Side-chain substitutions in a minibinder against a mycobacterial low-complexity protein

Target, a low-complexity protein from Mycobacterium: MLALLLRRLTDYTRADLRGADFSQAQPVDFDGCHLAGADLTGARLGTASFEKAKLVGARLIGASASLGAVLAGADLTGAELDGFDALGANLAHVTAPAARACGMRLSEAEAGNSVWLGAVLVGADFYKTALGGADFRGANLTNAKLRQCQLNGSQTTDFRGANLTGADMDGATLYNVDFRGANLTGARLTDILIEKTRWDGAVLTGSHISIQGGSYQL

Starting minibinder: MSFQEKYLVEFLAKKFNVDKEKMKKLVEKHPQDRGEIMKELKDEGVVENFSLFELKEEFREEYRRRYR

The predicted pose of the binder on its target:
């Protein structure tokens, strides 16, 4: 038994884990495990750890990380994350290029230095999410909910070429953010804190922008 | 209620000095939404400031230390 607990079973490629309940007494550890194409649709992740797990193309549709699952440093390239409830989760340094994450709940999560290159994040919820240093280049963030999110970090938070049409960024903290070439049509950026932010080539048609305690002219 | 969720009731009740039965009802009302639980506690004046991320990290570390 100890040999299995020491991760002798480290390959879960295409495993069928739909509806699995990892919130029972024994904590589950998938750190560094191979989960490519694994189906975790509707799984309850409990306090499970997926730190640096290889989840390429994995399905987490409607799964829940609400009890404190950790996915820090995981590879979610091309993963299916629609409706994944990652409320308050640890997603620091995850790489999720080309992921599909419509309606994903990342509110109050830690997602600093994460990569969402070309991801589909339509309607995703980033309320109060820590996103400093995240890479959203080319991502589709149409109608994303970014109220009071924290886009401040030592690394540039990168939205170059992203689609932020209709996104709600009211109350966000924008320090060292790159919006060059981004589409902010109809976006809301009222009551923001802003410094060191680039806007060259951004489309601001119909957007609403104001700074806490003042006005800002582009 | 799962085993980890039952432990969550104990953890939150102790941390915020809330009656255990009241906390159980809050957790059952919002079974996978700790954010709504904390919002209710804030609305009642039991807590004022919290980081949901830090709270979840504290719970997770305590639980996994105990049951590892």
């Amino acid at each position: 038994m100890l040999a299995l607990l020491l991760r002798r079973l480290t390959d879960y490629t295409r495993a069928d884990l739909r509806g699995a309940d990892f919130s029972q007494a024994q904590p589950v550890d998938f750190d560094g495990c191979h989960l490519a194409g694994a189906d975790l649709t509707g799984a309850r992740l409990g306090t499970a750890s997926f730190e640096k797990a290889k989840l390429v193309g994995a399905r987490l549709i409607g799964a829940s990380a609400s009890l404190g699952a950790v996915l820090a440093g995981a590879d979610l390239t091309g993963a299916e994350l629609d409706g994944f409830d990652a409320l308050g989760a640890n997603l620091a340094h995850v790489t999720a290029p080309a992921a599909r994450a419509c309606g994903m709940r990342l509110s109050e999560a830690e997602a600093g230095n994460s990569v969402w290159l070309g991801a589909v994040l339509v309607g995703a919820d980033f309320y109060k999410t820590a996103l400093g240093g995240a890479d959203f280049r080319g991502a589709n963030l149409t109608n994303a909910k970014l109220r009071q999110c924290q886009l401040n970090g030592s690394q540039t938070t990168d939205f170059r070429g992203a689609n932020l049409t209709g996104a709600d960024m009211d109350g966000a903290t924008l320090y060292n953010v790159d919006f060059r070439g981004a589409n902010l049509t109809g976006a809301r950026l009222t009551d923001i804190l802003i410094e060191k932010t680039r806007w060259d080539g951004a489309v601001l048609t119909g957007s609403h922008i104001s700074i806490q305690g003042g006005s800002y002219q582009l | 209620m799962s085993f980890q969720e039952k432990y969550l009731v104990e953890f939150l009740a102790k941390k915020f000095n809330v009656d255990k039965e009241k906390m159980k009802k809050l957790v059952e009302k919002h079974p996978q939404d700790r954010g709504e639980i904390m919002k209710e506690l804030k609305d009642e004046g039991v807590v004022e400031n919290f980081s949901l991320f830090e709270l979840k990290e504290e719970f997770r570390e305590e639980y996994r230390r105990r049951y590892r």

All structures and effects on binding were computed rather than measured.

1. The first candidate combined Q4M, E57D and Y63Q. Binder Gln4 had hydrogen-bonded to target Phe22, Ser23, Gln24 and Thr47, Glu57 had grazed target Val70 and Asn90, and Tyr63 had rested on target Ala25 and Pro27. Of the two sequences, the parent was predicted to be by far the better binder. The candidate could not be placed reliably on the target, and no single substitution could be blamed.

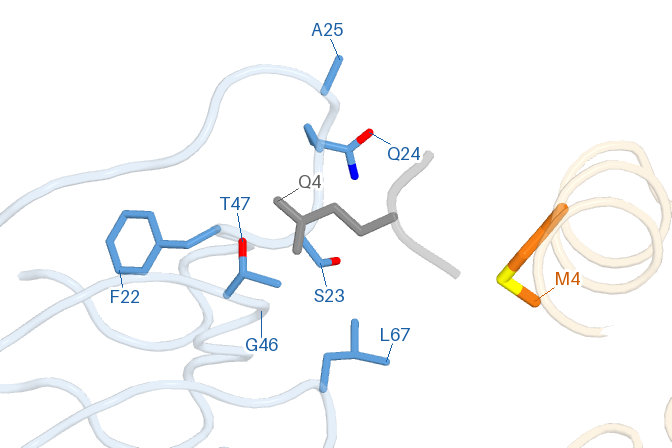
Q4M overlaid on the parent's pose near target Phe22, Gln24 and Thr47, with the old side chain gray, the new one orange and target residues blue. The close-ups each come from a single predicted structure, whose polar contacts are dashed; the text follows the consensus of the predictions, so the two can differ.

2. R68G removed the side chain of the binder's last residue, which had made no lasting contact with the target. When binding was modelled, the result was near parity, and the parent sequence was kept. Gly68 only brushed target Arg7, Gln26 and Pro27, suggesting that little depended on this terminus.

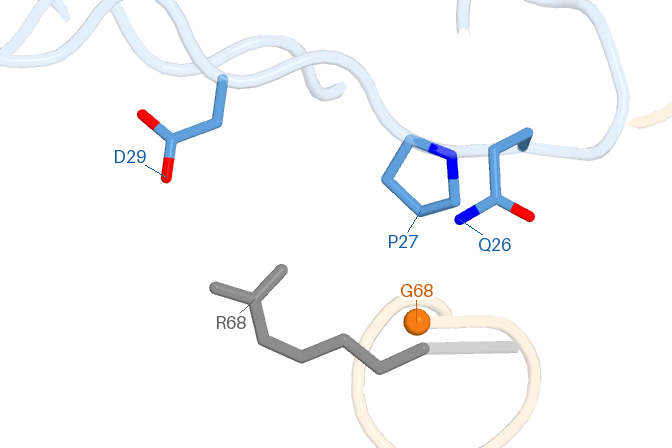
R68G with target Gln26, Pro27 and Asp29.

3. Q4E put an acid in place of the binder amide that had hydrogen-bonded to the target backbone at Phe22, Gln24 and Thr47. Set against the parent sequence, the candidate was inferior in predicted binding. Glu4 kept the bonds to target Ser23 and Thr47 but lost those to Phe22 and Gln24, probably because a carboxylate cannot donate hydrogen bonds to backbone carbonyls.

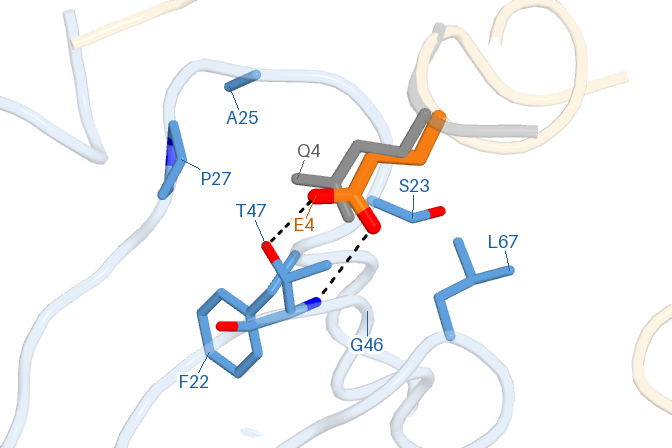
Q4E with target Phe22, Ser23, Gly46 and Thr47.

4. L52E introduced a charge in the binder's fourth helix, where leucine had lain against target Leu87 and Glu108. Compared with the parent sequence, the candidate showed a large loss of predicted affinity. No dependable binding mode emerged. Glutamate plausibly gave up a hydrophobic contact while repelling Glu108.

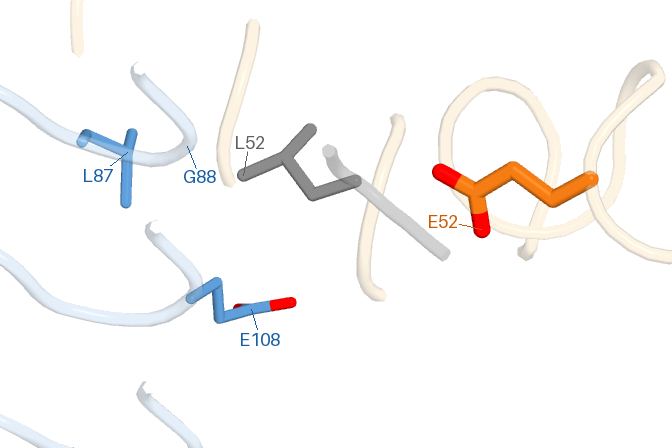
L52E overlaid on the parent's pose near target Leu87, Gly88 and Glu108.

5. S2Q lengthened a binder loop residue that had hydrogen-bonded to both the backbone and side chain of target Ser23. The prediction was that this would render the binder less potent than its parent. Gln2 bonded to target Gln24 instead, and was perhaps too long to reproduce the close pairing of the serines.

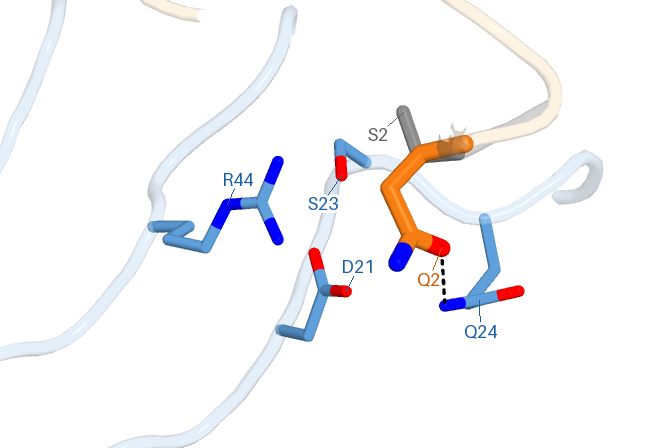
S2Q with target Ser23 and Gln24.

6. K56I replaced a lysine in the binder's fourth helix that had hydrogen-bonded to the target backbone at Ser66 and Leu87 and touched Gly68 and Gly88. Of the two, the candidate was by far the better predicted binder, and it became the parent sequence. Ile56 gave up those bonds and sat against target Gly88. Binder Arg34 and Arg60 gained packing against target Leu87 and Gly68, respectively, while binder Phe59 shifted from target Thr47 to Leu67. Burying the lysine's charge may have cost more than its hydrogen bonds repaid.

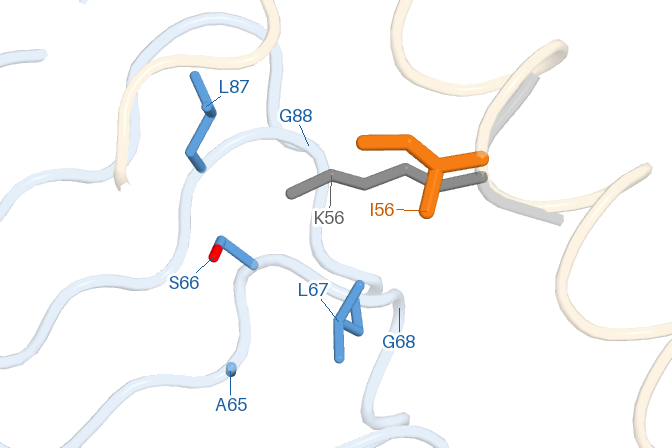
K56I with target Ser66, Gly68, Leu87 and Gly88.

7. D33K, F59W and R68M came together. Binder Asp33 had formed a salt bridge with target Arg105, Phe59 had leaned on target Leu67, and Arg68 had skimmed target Pro27. Computed binding fell far below that of the parent sequence, and the candidate's position was uncertain. Repulsion between Lys33 and Arg105 was a plausible contributor, although it was not tested alone.

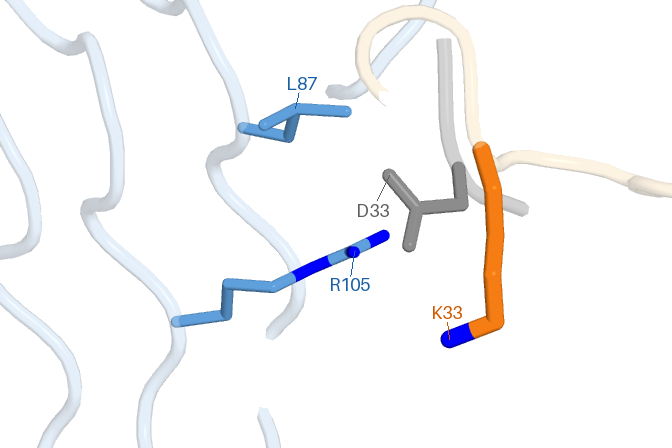
D33K overlaid on the parent's pose near target Leu87 and Arg105.

8. D33E added a methylene to the binder acid that had paired with target Arg105. Set against the parent sequence, the candidate was predicted to bind less well. Glu33 scarcely met Arg105, and binder Tyr63 lost a hydrogen bond to target Gln24. The salt bridge apparently depended on side-chain length as well as charge.

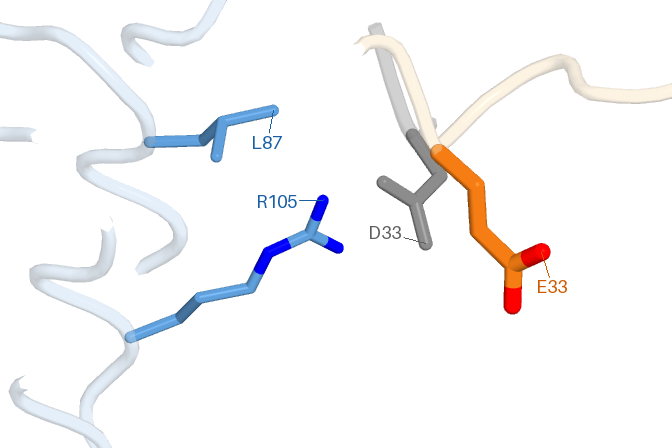
D33E with target Leu87 and Arg105.

9. R64W replaced a binder arginine that had touched target Pro27 and Thr47 and hydrogen-bonded to the latter's backbone. In comparison to the parent sequence, the candidate gained predicted affinity and was carried forward. Trp64 kept those contacts, bonded to the Thr47 side chain and spread across target Val28, Asp29, Ala48 and Ser49. The indole's broader coverage probably outweighed a lost contact between binder Phe59 and target Leu67.

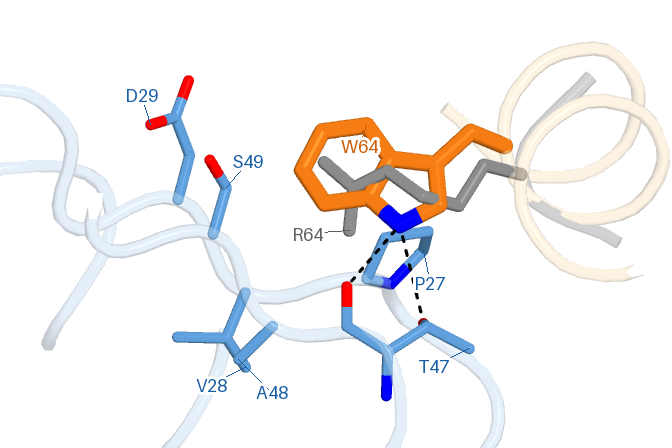
R64W with target Pro27 to Asp29 and Thr47 to Ser49.

10. D33N exchanged the binder's salt-bridge partner for target Arg105 with a neutral residue of similar size. The substitution was predicted to leave the binder far less potent than its parent. No well-defined complex was obtained, which suggested that aspartate's shape was insufficient without its charge.

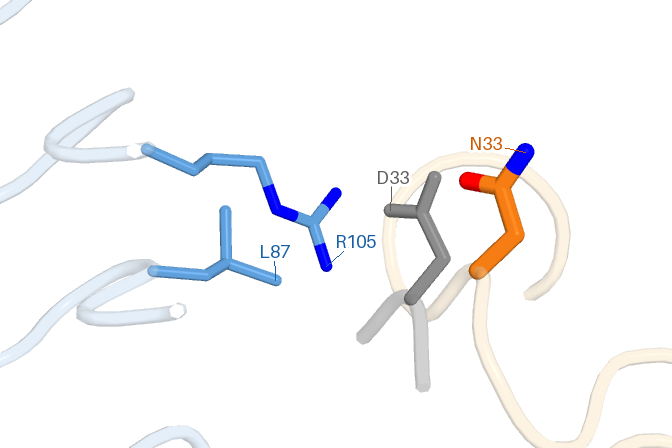
D33N overlaid on the parent's pose near target Leu87 and Arg105.

11. M23L altered a residue in the binder's second helix that had no persistent target contact. Between parent and candidate, the better predicted binder was the parent. Leu23 also stayed off the target, but binder Gln32 lost its backbone hydrogen bond to target Arg105, and binder Arg34 its packing against target Leu87. The effect was presumably indirect, perhaps through the binder's internal packing.

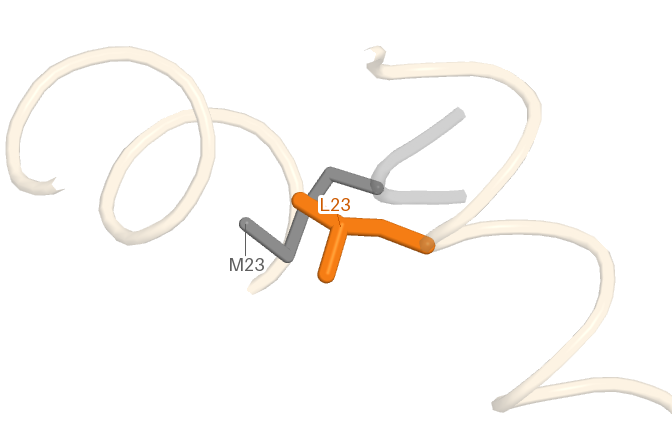
M23L, with no target residue near enough to be drawn.

12. F3H, F50Y and E57K were combined. Binder Phe3 had rested on target Gln24 and Ala25, while Phe50 and Glu57 had grazed target Glu108 and Asn90, respectively. Modelled binding showed a gain, and this candidate became the parent sequence. His3 and Tyr50 kept their predecessors' contacts, and Lys57 had no stable partner. These contacts did not explain the gain or single out a substitution.

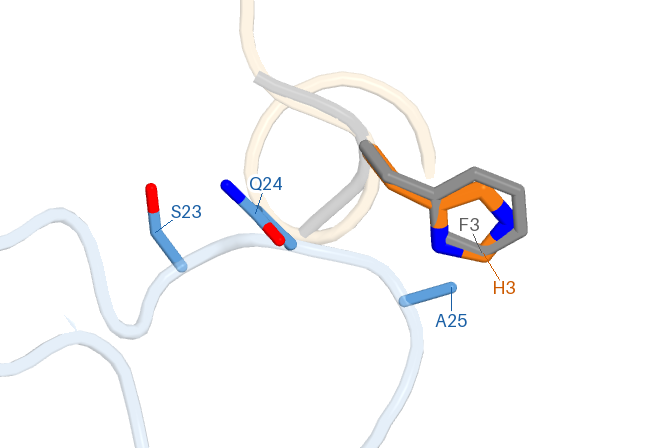
F3H with target Ser23, Gln24 and Ala25.

13. Q4F placed an aromatic ring where the binder's glutamine had hydrogen-bonded to target Phe22, Ser23, Gln24 and Thr47. Against the parent sequence, its predicted binding was greatly inferior. Phe4 lay against target Ser23, Gly46, Thr47 and Leu67 without hydrogen bonds, and binder Ser2 lost its hold on Ser23. Nonpolar packing seemed unable to replace the polar network.

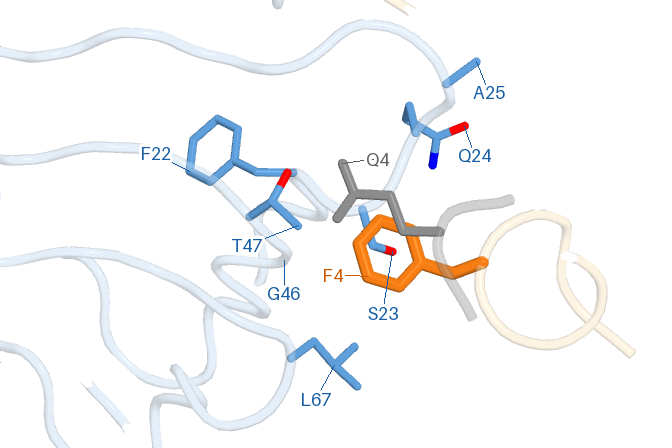
Q4F with target Ser23, Gly46, Thr47 and Leu67.

14. H3E, Q4E and Y63F changed binder residues facing the same target loop. There His3 had touched Gln24 and Ala25, Gln4 had bonded to Phe22 through Gln24, and Tyr63 to the backbone of Gln24 and Ala25. Relative to the parent sequence, predicted affinity dropped sharply. Glu3 made only glancing contact, Glu4 again lacked the bonds to Phe22 and Gln24, and Phe63, having no hydroxyl, kept only its packing against target Pro27. These losses probably compounded the cost of Q4E alone.

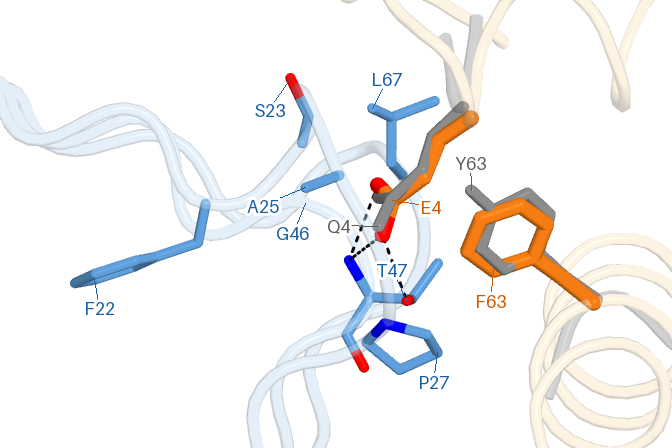
Q4E and Y63F with target Phe22, Ser23, Ala25, Pro27 and Thr47.

15. R34K changed the basic residue in the binder's third helix that had lain across target Leu67 and Leu87. The candidate was predicted to be about as potent as the parent sequence, which was retained. Lys34 touched those leucines only lightly, and binder Gln32 lost a hydrogen bond to target Ser64, so neither interaction appeared decisive.

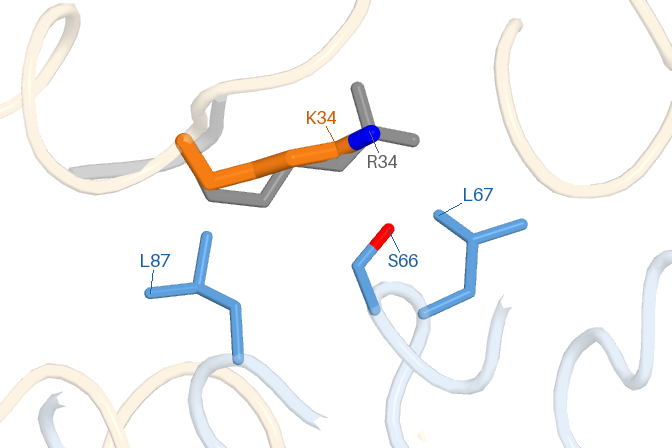
R34K with target Ser66, Leu67 and Leu87.

16. I56M put a flexible, unbranched side chain where the binder's isoleucine had met target Gly88. Neither sequence was clearly the better predicted binder, so the parent stood. Met56 reached target Leu67, binder Leu52 took up contact with Gly88, and binder Arg60 lost its hydrogen bond to target Gly68. Nonpolar character seemed to matter more here than exact shape.

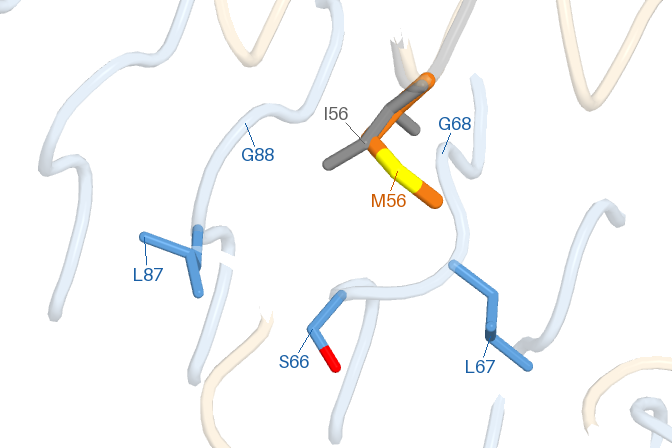
I56M with target Leu67, Gly68 and Gly88.

17. D33T placed a small, neutral, branched residue at the binder position that had paired with target Arg105. When binding was computed, the result was a loss relative to the parent sequence. Thr33 hardly reached Arg105, and binder Arg34 came away from target Leu87. The missing salt bridge was the likely cause, although the contacts did not explain why asparagine had cost more.

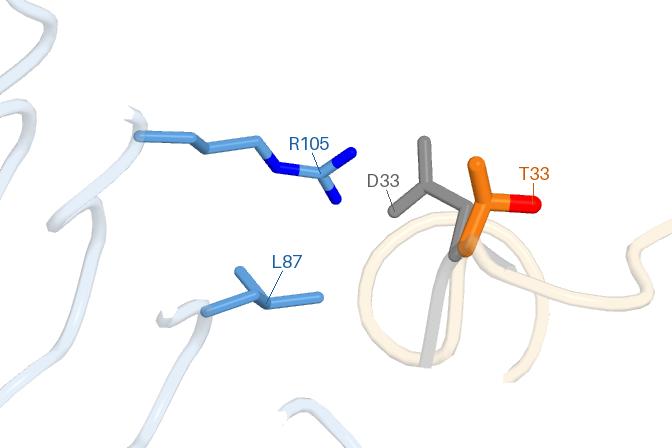
D33T with target Leu87 and Arg105.

The best design overall was candidate 12, which carried F3H, F50Y, K56I, E57K and R64W. Its interface was modelled with confidence, and it was predicted to bind far better than the starting minibinder.

Final sequence: MSHQEKYLVEFLAKKFNVDKEKMKKLVEKHPQDRGEIMKELKDEGVVENYSLFELIKEFREEYWRRYR

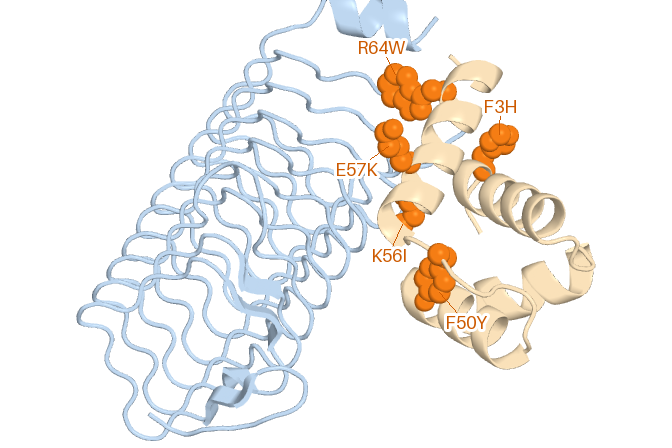
The final complex, with the target pale blue, the binder pale orange and the side chains that differ from the start as orange spheres.

The predictions favored a binder that met the target's loops with both precise polar contacts and nonpolar packing. The polar anchors were binder Ser2 against target Ser23, the Gln4 amide against the target backbone at Phe22, Gln24 and Thr47, and a short acid, Asp33, against target Arg105. Along the binder's fourth helix, they favored Leu52 beside target Leu87, isoleucine or methionine at position 56, and a broad tryptophan ring at position 64 over target Pro27 to Asp29 and Thr47 to Ser49. Binder Phe53, Phe59, Arg60 and Tyr63 also lined the interface, but none was varied alone, and His3, Tyr50 and Lys57 were supported only as a group.

Lysine at binder position 34 and glycine at 68 were tolerated where tried. The predictions disfavored a longer residue at position 2, an acid or aromatic ring at 4, every replacement tried at 33, glutamate at 52 and lysine at 56. They also disfavored leucine at 23, even though that position lay outside the interface.